Designing a Minibinder for a Bacterial DUF4160 Protein

The binder covers a patch of strands and adjoining loops on its target, a bacterial DUF4160 domain-containing protein. This surface mixes aromatic side chains with charged and polar ones, and a helical minibinder of 76 residues lies across it. All structures and binding outcomes here come from computer prediction, not from experiment.

Target sequence: MPTVKNISSPYRFFFYSFDCNEPMHVHVQRERMACKFWLEPIALSKNHGFTSKELNTIREIIYNNRNKIVEAWHEHCGEASRSEN

Starting binder: HNNKPVNELSFAELVEEFDYMAGKTEAEFKRFLKGATLEQLKMLYFMVDDMTSALPRLLARLIKAQIIIRKKELGQ

Modelled complex:
């Protein structure tokens, strides 16, 4: 299970092995809290326990790291990435 | 995940074990769910309950069934 690395934040960003047949998204976790964001476009899918302020912070982190997260998705799901040339 | 009982896993460990167990047989996955607390089961359900692919849909159904069983055991 890959965690998206090199994102400076208290939140863990990760993918499941079975995510790859779904529209592109990222899971976010901290302690007992979790949410899911779609990536195309960046939008909250579901929230469990995060406050609105925390969700706004998470959204900003995703926005600022979009290319890194998208690259990690393609690496996780086995898709060839054109950006690695 | 090793040999640690499921109910002793942190949520970070639970998420990783869930991904591992999702690739196992349905019987193995059900045994994994039987070891989880109600709070853990609710977190797992949250992770998959909006997914549309065949495997996540099956996982959601199995988790929901176990939540119902666990609630009855706890009198909730």
């Amino acid at each position: 299970m890959p965690t998206v690395k090199n994102i400076s934040s208290p939140y863990r960003f990760f993918f499941y092995s079975f995510d790859c047949n779904e529209p592109m998204h990222v899971h976010v976790q901290r302690e007992r809290m979790a949410c899911k964001f779609w990536l195309e476009p960046i939008a909250l899918s579901k929230n469990h326990g995060f406050t609105s302020k925390e969700l706004n912070t998470i959204r900003e982190i995703i926005y600022n790291n979009r290319n890194k997260i998208v690259e990690a998705w393609h690496e996780h799901c086995g898709e060839a990435s054109r950006s690695e040339n | 995940h090793n040999n640690k009982p499921v109910n002793e896993l942190s949520f970070a460990e639970l998420v990783e074990e869930f991904d591992y167990m999702a690739g196992k047989t349905e019987a193995e996955f059900k045994r994994f769910l039987k070891g989880a607390t109600l709070e853990q089961l609710k977190m797992l359900y949250f992770m998959v309950d909006d997914m549309t692919s065949a495997l996540p849909r099956l996982l959601a159904r199995l988790i929901k069934a176990q939540i119902i069983i666990r609630k009855k055991e706890l009198g909730q």

The binder meets the target through its first helix, its third helix, the loop that follows, and its fourth helix. Each variant is made from, and compared with, the best design so far, called the current lead. Replacements are always in the binder.

The first variant has asparagine in place of Glu8 and isoleucine in place of Val15, and it is expected to be a stronger binder. Loop position 8 has no lasting contact with the target either way. In the first helix, isoleucine keeps valine's contacts with target Phe14 and Tyr16 and exchanges Met1 for Gln29. The extra carbon may fit usefully, although the change of charge at position 8 could also contribute. Both replacements enter the current lead.

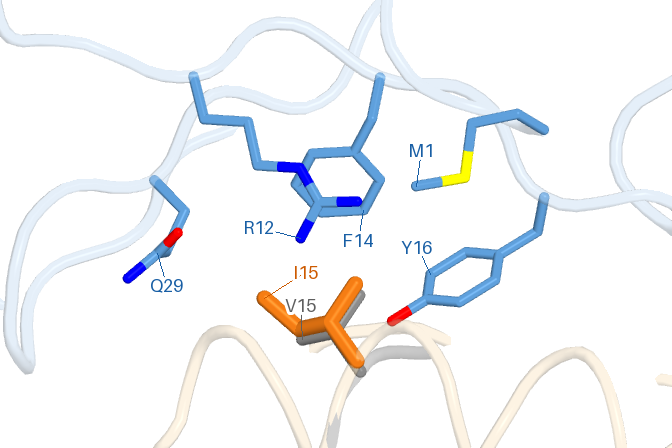
Isoleucine in place of Val15 near target Phe14, Tyr16 and Gln29, with the old side chain gray, the new one orange and the target blue. These views use one predicted model apiece and draw its polar contacts as dashes; the description keeps to bonds found in a majority of the models.

Glutamate in place of Asp19, with asparagine in place of Asp49, leaves predicted affinity about the same. Glutamate preserves the hydrogen bonds to target Ser17, while loop position 49 trades a salt bridge to target Lys46 for a hydrogen bond. Such conservative substitutes seem adequate, and the lead stays as it is.

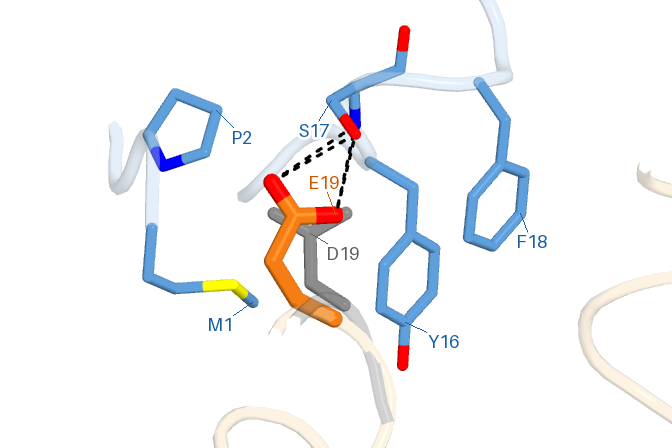
Glutamate in place of Asp19, beside target Met1, Tyr16 and Ser17.

With arginine in place of Asp19, the design is far less likely to bind, by the model. The hydrogen bonds to target Ser17 disappear, and arginine reaches instead to target Pro2 and the Phe15 backbone. A long, positive side chain may be unwelcome so near the target's amino terminus, which can also carry positive charge.

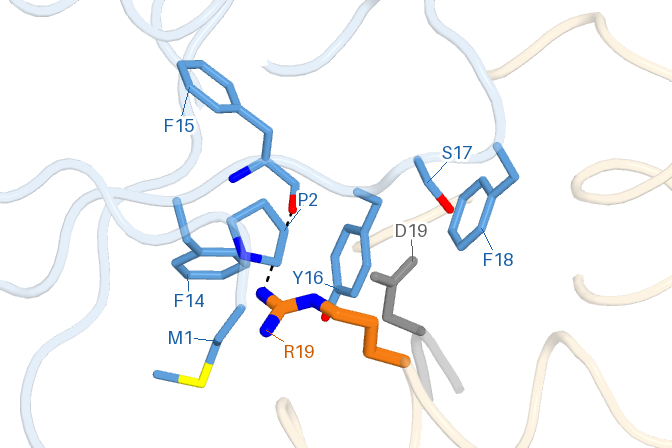
Arginine in place of Asp19, among target Pro2, Phe15, Tyr16 and Ser17.

Leucine in place of Ala12 and asparagine in place of Leu55 are together predicted to be very harmful. In the lead, the Ala12 backbone hydrogen bonds to target Arg12, and Leu55 in the fourth helix grazes target Phe18. The variant cannot be placed reliably on the target, so there are no new contacts to explain the result.

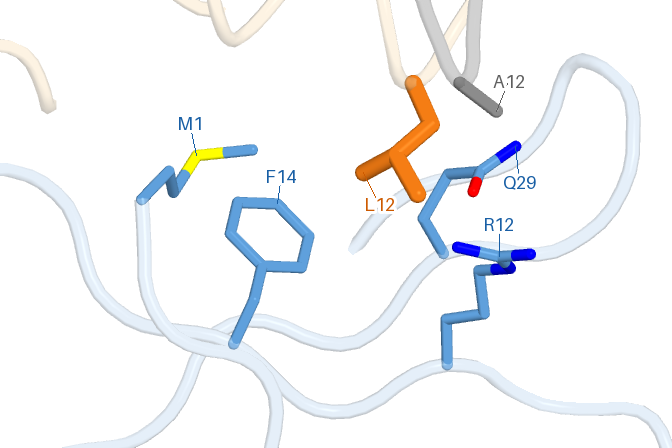
Leucine in place of Ala12, with target Arg12, Phe14 and Gln29.

Predicted affinity is much lower with valine in place of Ala22 and tyrosine in place of Phe46. Position 22 touches target Phe18 either way. Phe46, in the third helix, lies against target Ala34, Cys35, Lys46, Asn47 and His48 and makes a backbone hydrogen bond to Lys46, whereas tyrosine retains only His48. Its hydroxyl may not fit this snug site.

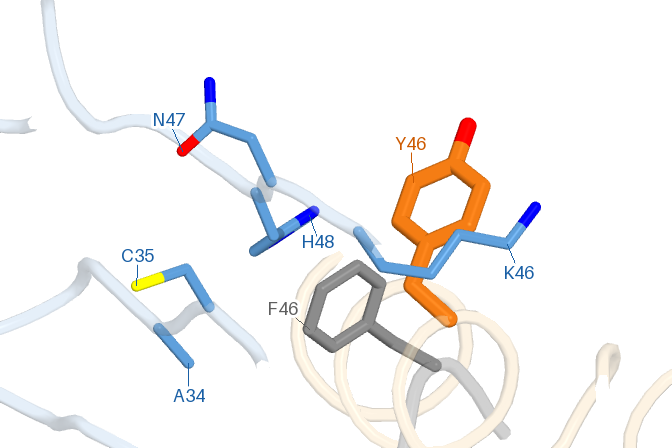
Tyrosine in place of Phe46, by target Ala34, Cys35, Lys46, Asn47 and His48.

Pairing tyrosine in place of Phe46 with glutamine in place of Ser53 gives what is expected to be a much weaker binder. Glutamine in the loop still contacts target Glu22 and adds Asn21. Tyrosine again keeps only target His48, and binder Asp50 again loses its salt bridge to target Lys46. The repetition points to tyrosine, though it is never tested alone.

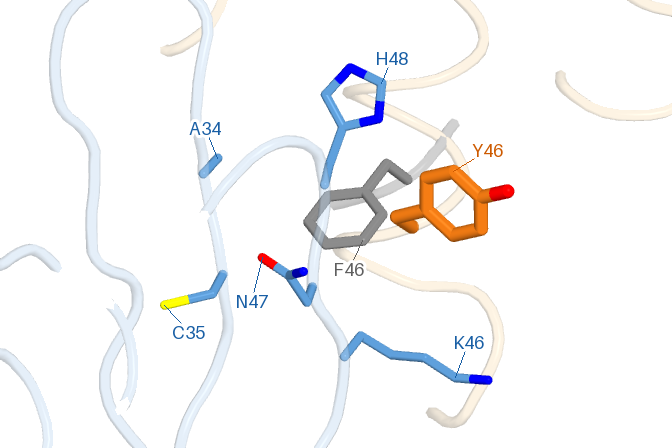
Tyrosine in place of Phe46 in this pairing, with target Ala34, Lys46 and His48.

Alanine in place of Glu16, together with valine in place of Leu59, lowers predicted affinity sharply. The first helix loses its salt bridge to target Arg12, and the shorter valine in the fourth helix no longer reaches target Phe18. Either loss could account for the decline.

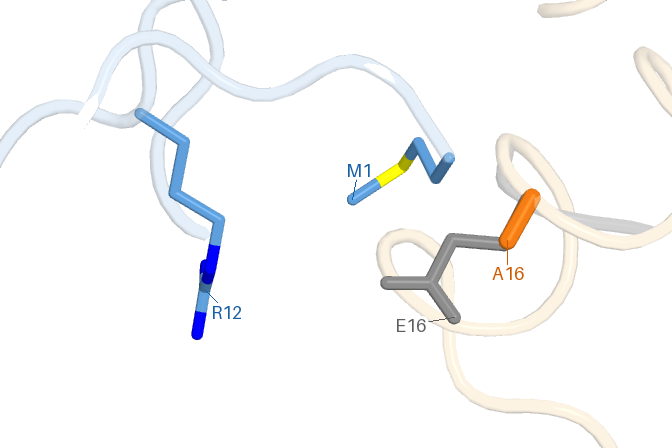
Alanine in place of Glu16, facing target Met1 and Arg12.

A variant with aspartate in place of Phe11 and lysine in place of Thr52 is much less likely to bind, by the model. Phe11 rests against target Arg32, and aspartate keeps that contact but brings a negative charge next to target Glu31. In the loop, lysine retains the backbone hydrogen bond to target Glu22 but loses the one from threonine's hydroxyl. Opposite charges nearby seem not to make up for the lost ring and hydroxyl.

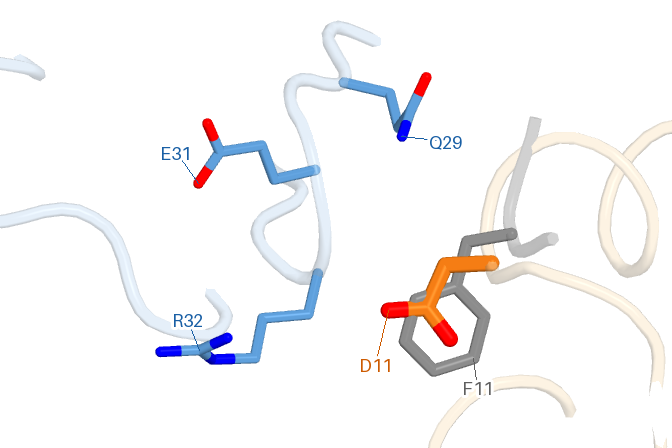
Aspartate in place of Phe11, near target Gln29, Glu31 and Arg32.

Glycine in place of Ile15 is predicted to be helpful. Isoleucine's packing against target Phe14, Tyr16 and Gln29 gives way to faint contact with Met1 and Tyr16. Meanwhile binder Phe11 gains target Glu31, and binder Asp19 hydrogen bonds to the target Met1 backbone. The helix may settle differently, but the contacts do not fully explain the gain, especially as glycine usually destabilizes helices. This variant becomes the current lead.

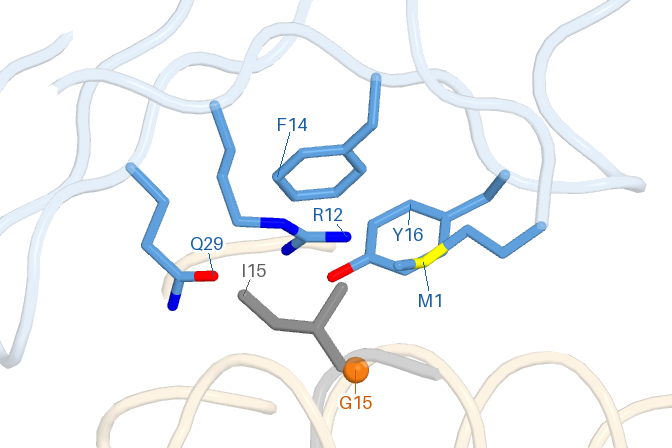
Glycine in place of Ile15, opposite target Met1, Phe14, Tyr16 and Gln29.

Phenylalanine in place of Met47 and methionine in place of Ser53 yield an expected weaker binder. In the third helix, the new ring adds target Phe14 and His27 to the existing contacts with Tyr16 and Ala34. Position 53, however, gives up its hydrogen bonds to target Asn21 and Glu22. Added packing may not repay that loss, or the ring may itself be too bulky.

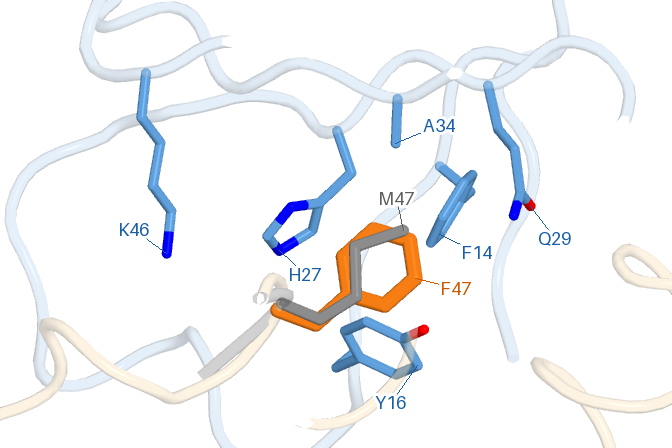
Phenylalanine in place of Met47, among target Phe14, Tyr16, His27 and Ala34.

Leucine in place of Met43 is predicted to be harmless, though no improvement. This third-helix position shifts from target Arg32 and Ala34 to His48. One medium-sized hydrophobic side chain seems to serve as well as the other, and the lead keeps methionine.

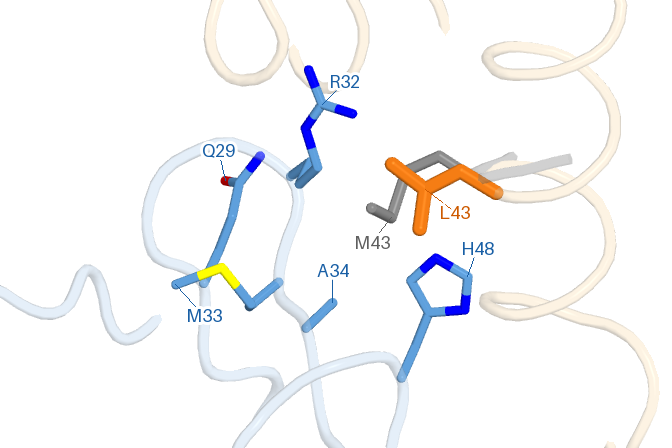
Leucine in place of Met43, near target Arg32, Ala34 and His48.

With methionine in place of Phe46 and tryptophan in place of Met47, predicted affinity is far lower. Position 46 loses target Cys35 and its backbone hydrogen bond to target Lys46. Tryptophan spreads onto target Phe14, His27 and Cys35 and hydrogen bonds to Tyr16 and Lys36, yet binder Phe11, Ala12 and Met43 all lose contacts. The large ring may disturb its neighbours' fit, and methionine may be a poor substitute for phenylalanine.

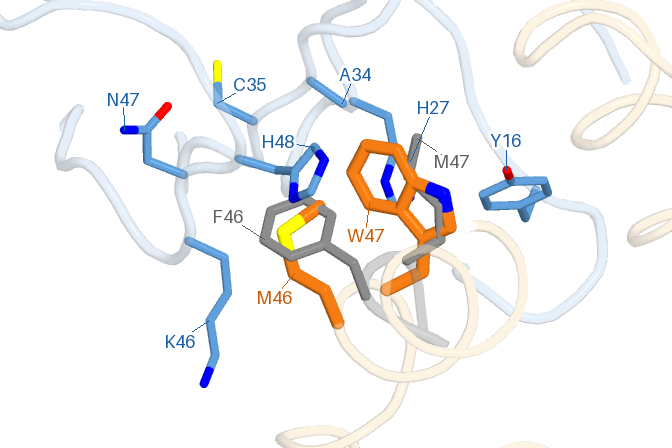
Methionine in place of Phe46 and tryptophan in place of Met47, with target Tyr16, His27, Cys35 and Lys46.

Tyrosine in place of Glu39, combined with valine in place of Met51, makes binding less likely, by the model. The third helix's salt bridge to target Arg32 becomes simple packing. In the loop, valine still touches target Glu22 but falls short of Phe18. Both the charge pairing and methionine's reach plausibly matter.

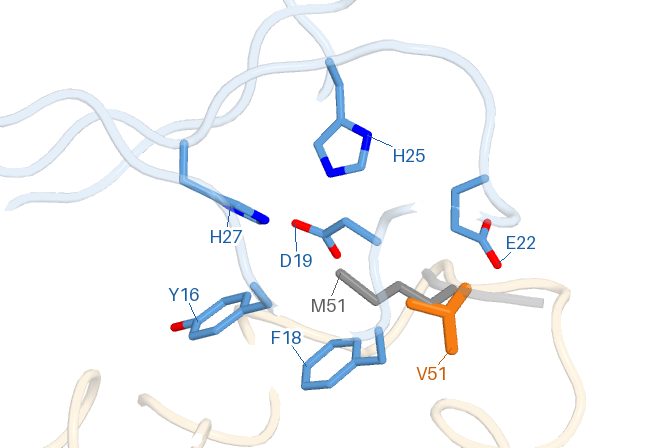
Valine in place of Met51, near target Phe18 and Glu22.

Valine in place of Met47 and methionine in place of Asp50 are predicted to do substantial harm. Valine keeps target Tyr16 but loses Ala34. Methionine still touches target Lys36 and Lys46 but cannot form aspartate's salt bridges to them, and binder Phe46 loses contacts too. Removing an acid from between two lysines is a likely cause, though valine may share the responsibility.

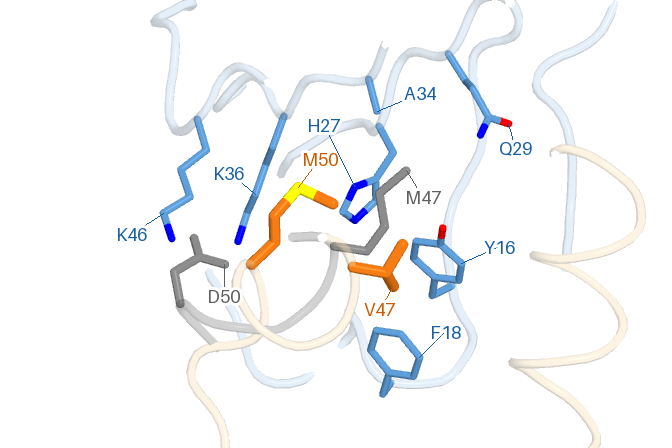
Valine in place of Met47 and methionine in place of Asp50, with target Tyr16, Ala34, Lys36 and Lys46.

Predicted affinity is higher with leucine in place of Gly15 and glutamine in place of Met47. Leucine restores packing against target Phe14 and Gln29 and is better suited to a helix than glycine. Glutamine gives up target Ala34 but hydrogen bonds to Tyr16, offering a polar partner without tryptophan's bulk. Either could be behind the gain, and both are carried into the current lead.

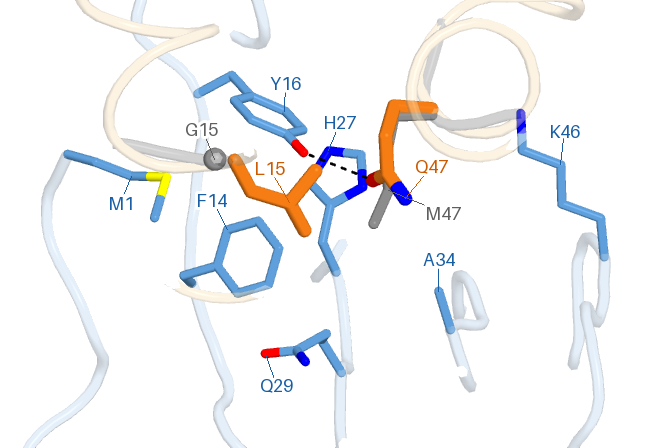
Leucine in place of Gly15 and glutamine in place of Met47, with target Phe14, Tyr16 and Gln29.

Phenylalanine in place of Asp19, with alanine in place of Pro56, makes little difference to predicted affinity. The ring gives up the hydrogen bonds to target Ser17 and lies against Met1, Pro2 and Tyr16, while alanine in the fourth helix only brushes target Phe18. Those hydrogen bonds thus appear replaceable, suggesting that arginine's trouble at position 19 lies more in its charge or shape. The lead is unchanged.

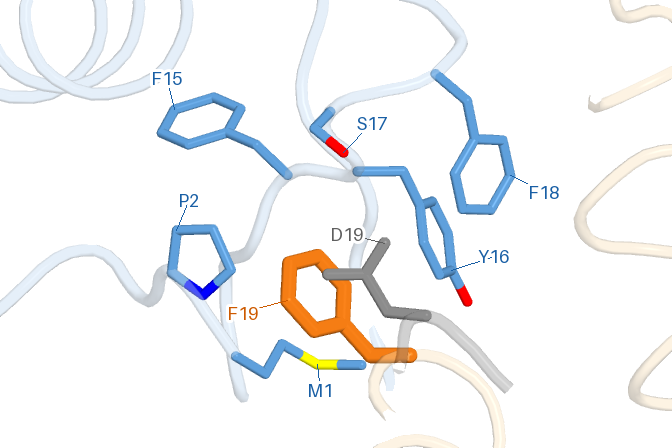
Phenylalanine in place of Asp19, beside target Met1, Pro2, Tyr16 and Ser17.

Methionine in place of Leu44 and glutamate in place of Asp49 are expected to leave binding about as strong as before. Position 44 has no persistent target contact, and glutamate scarcely meets target Lys46. Once more the salt bridge from position 49 looks dispensable, and neither replacement is kept.

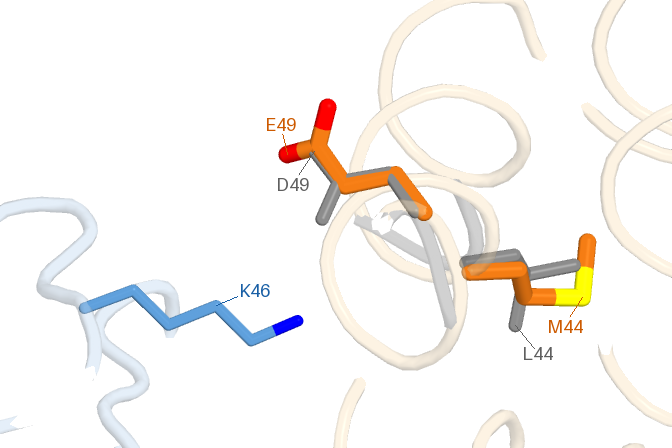
Methionine in place of Leu44 and glutamate in place of Asp49, with target Lys46.

Leucine in place of Pro56 is predicted to be harmful. It still touches target Phe18, but binder Met51 loses that ring and binder Thr52 loses its hydrogen bonds to target Glu22. Since the smaller alanine is tolerated in its pairing, leucine's bulk probably displaces the preceding loop.

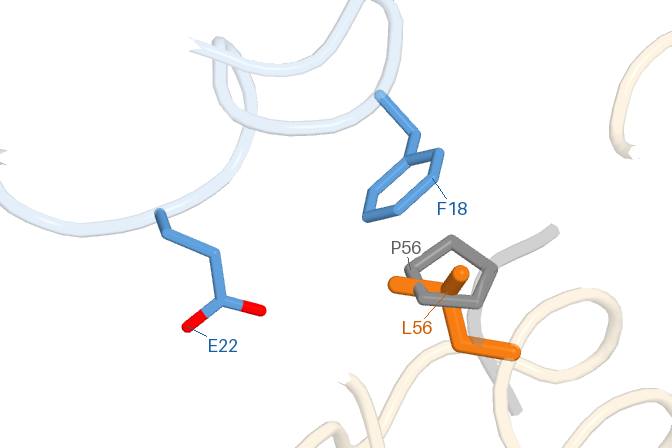
Leucine in place of Pro56, near target Phe18 and Glu22.

The best design overall has asparagine in place of Glu8, leucine in place of Val15 and glutamine in place of Met47. It is expected to be a much stronger binder than the starting design, and its interface is predicted with confidence.

Final binder: HNNKPVNNLSFAELLEEFDYMAGKTEAEFKRFLKGATLEQLKMLYFQVDDMTSALPRLLARLIKAQIIIRKKELGQ

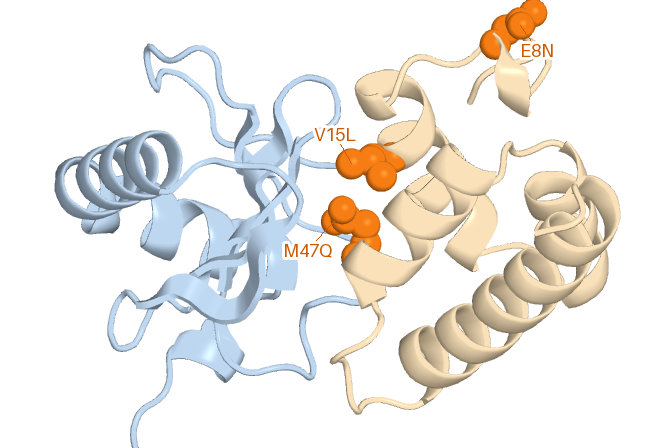
The whole final complex, with the target pale blue, the binder pale orange and side chains that differ from the start as orange spheres.

For this target, the predictions favor a hydrophobic cover over its Phe18, supplied by binder Phe18, Ala22, Val48, Met51, Pro56 and Leu59, and phenylalanine at binder position 46 against target Ala34, Cys35 and His48. They favor acids at binder positions 16, 39 and 50, facing target Arg12, Arg32 and the Lys36 and Lys46 pair respectively. They also favor keeping binder Phe11 against target Arg32, and the small hydroxyl side chains of binder Thr52 and Ser53 beside target Glu22. Much of this evidence comes from paired replacements, so individual contributions remain uncertain.

Leucine at binder position 15 with glutamine at 47, which hydrogen bonds to target Tyr16, is the favored combination, although position 15 accepts very different sizes. Binder positions 43 and 49 tolerate similar side chains, and 19 accepts an acid or phenylalanine. The predictions argue against arginine at 19 and leucine at 56 and, less directly, against tyrosine or methionine at 46 and large aromatic rings at 47.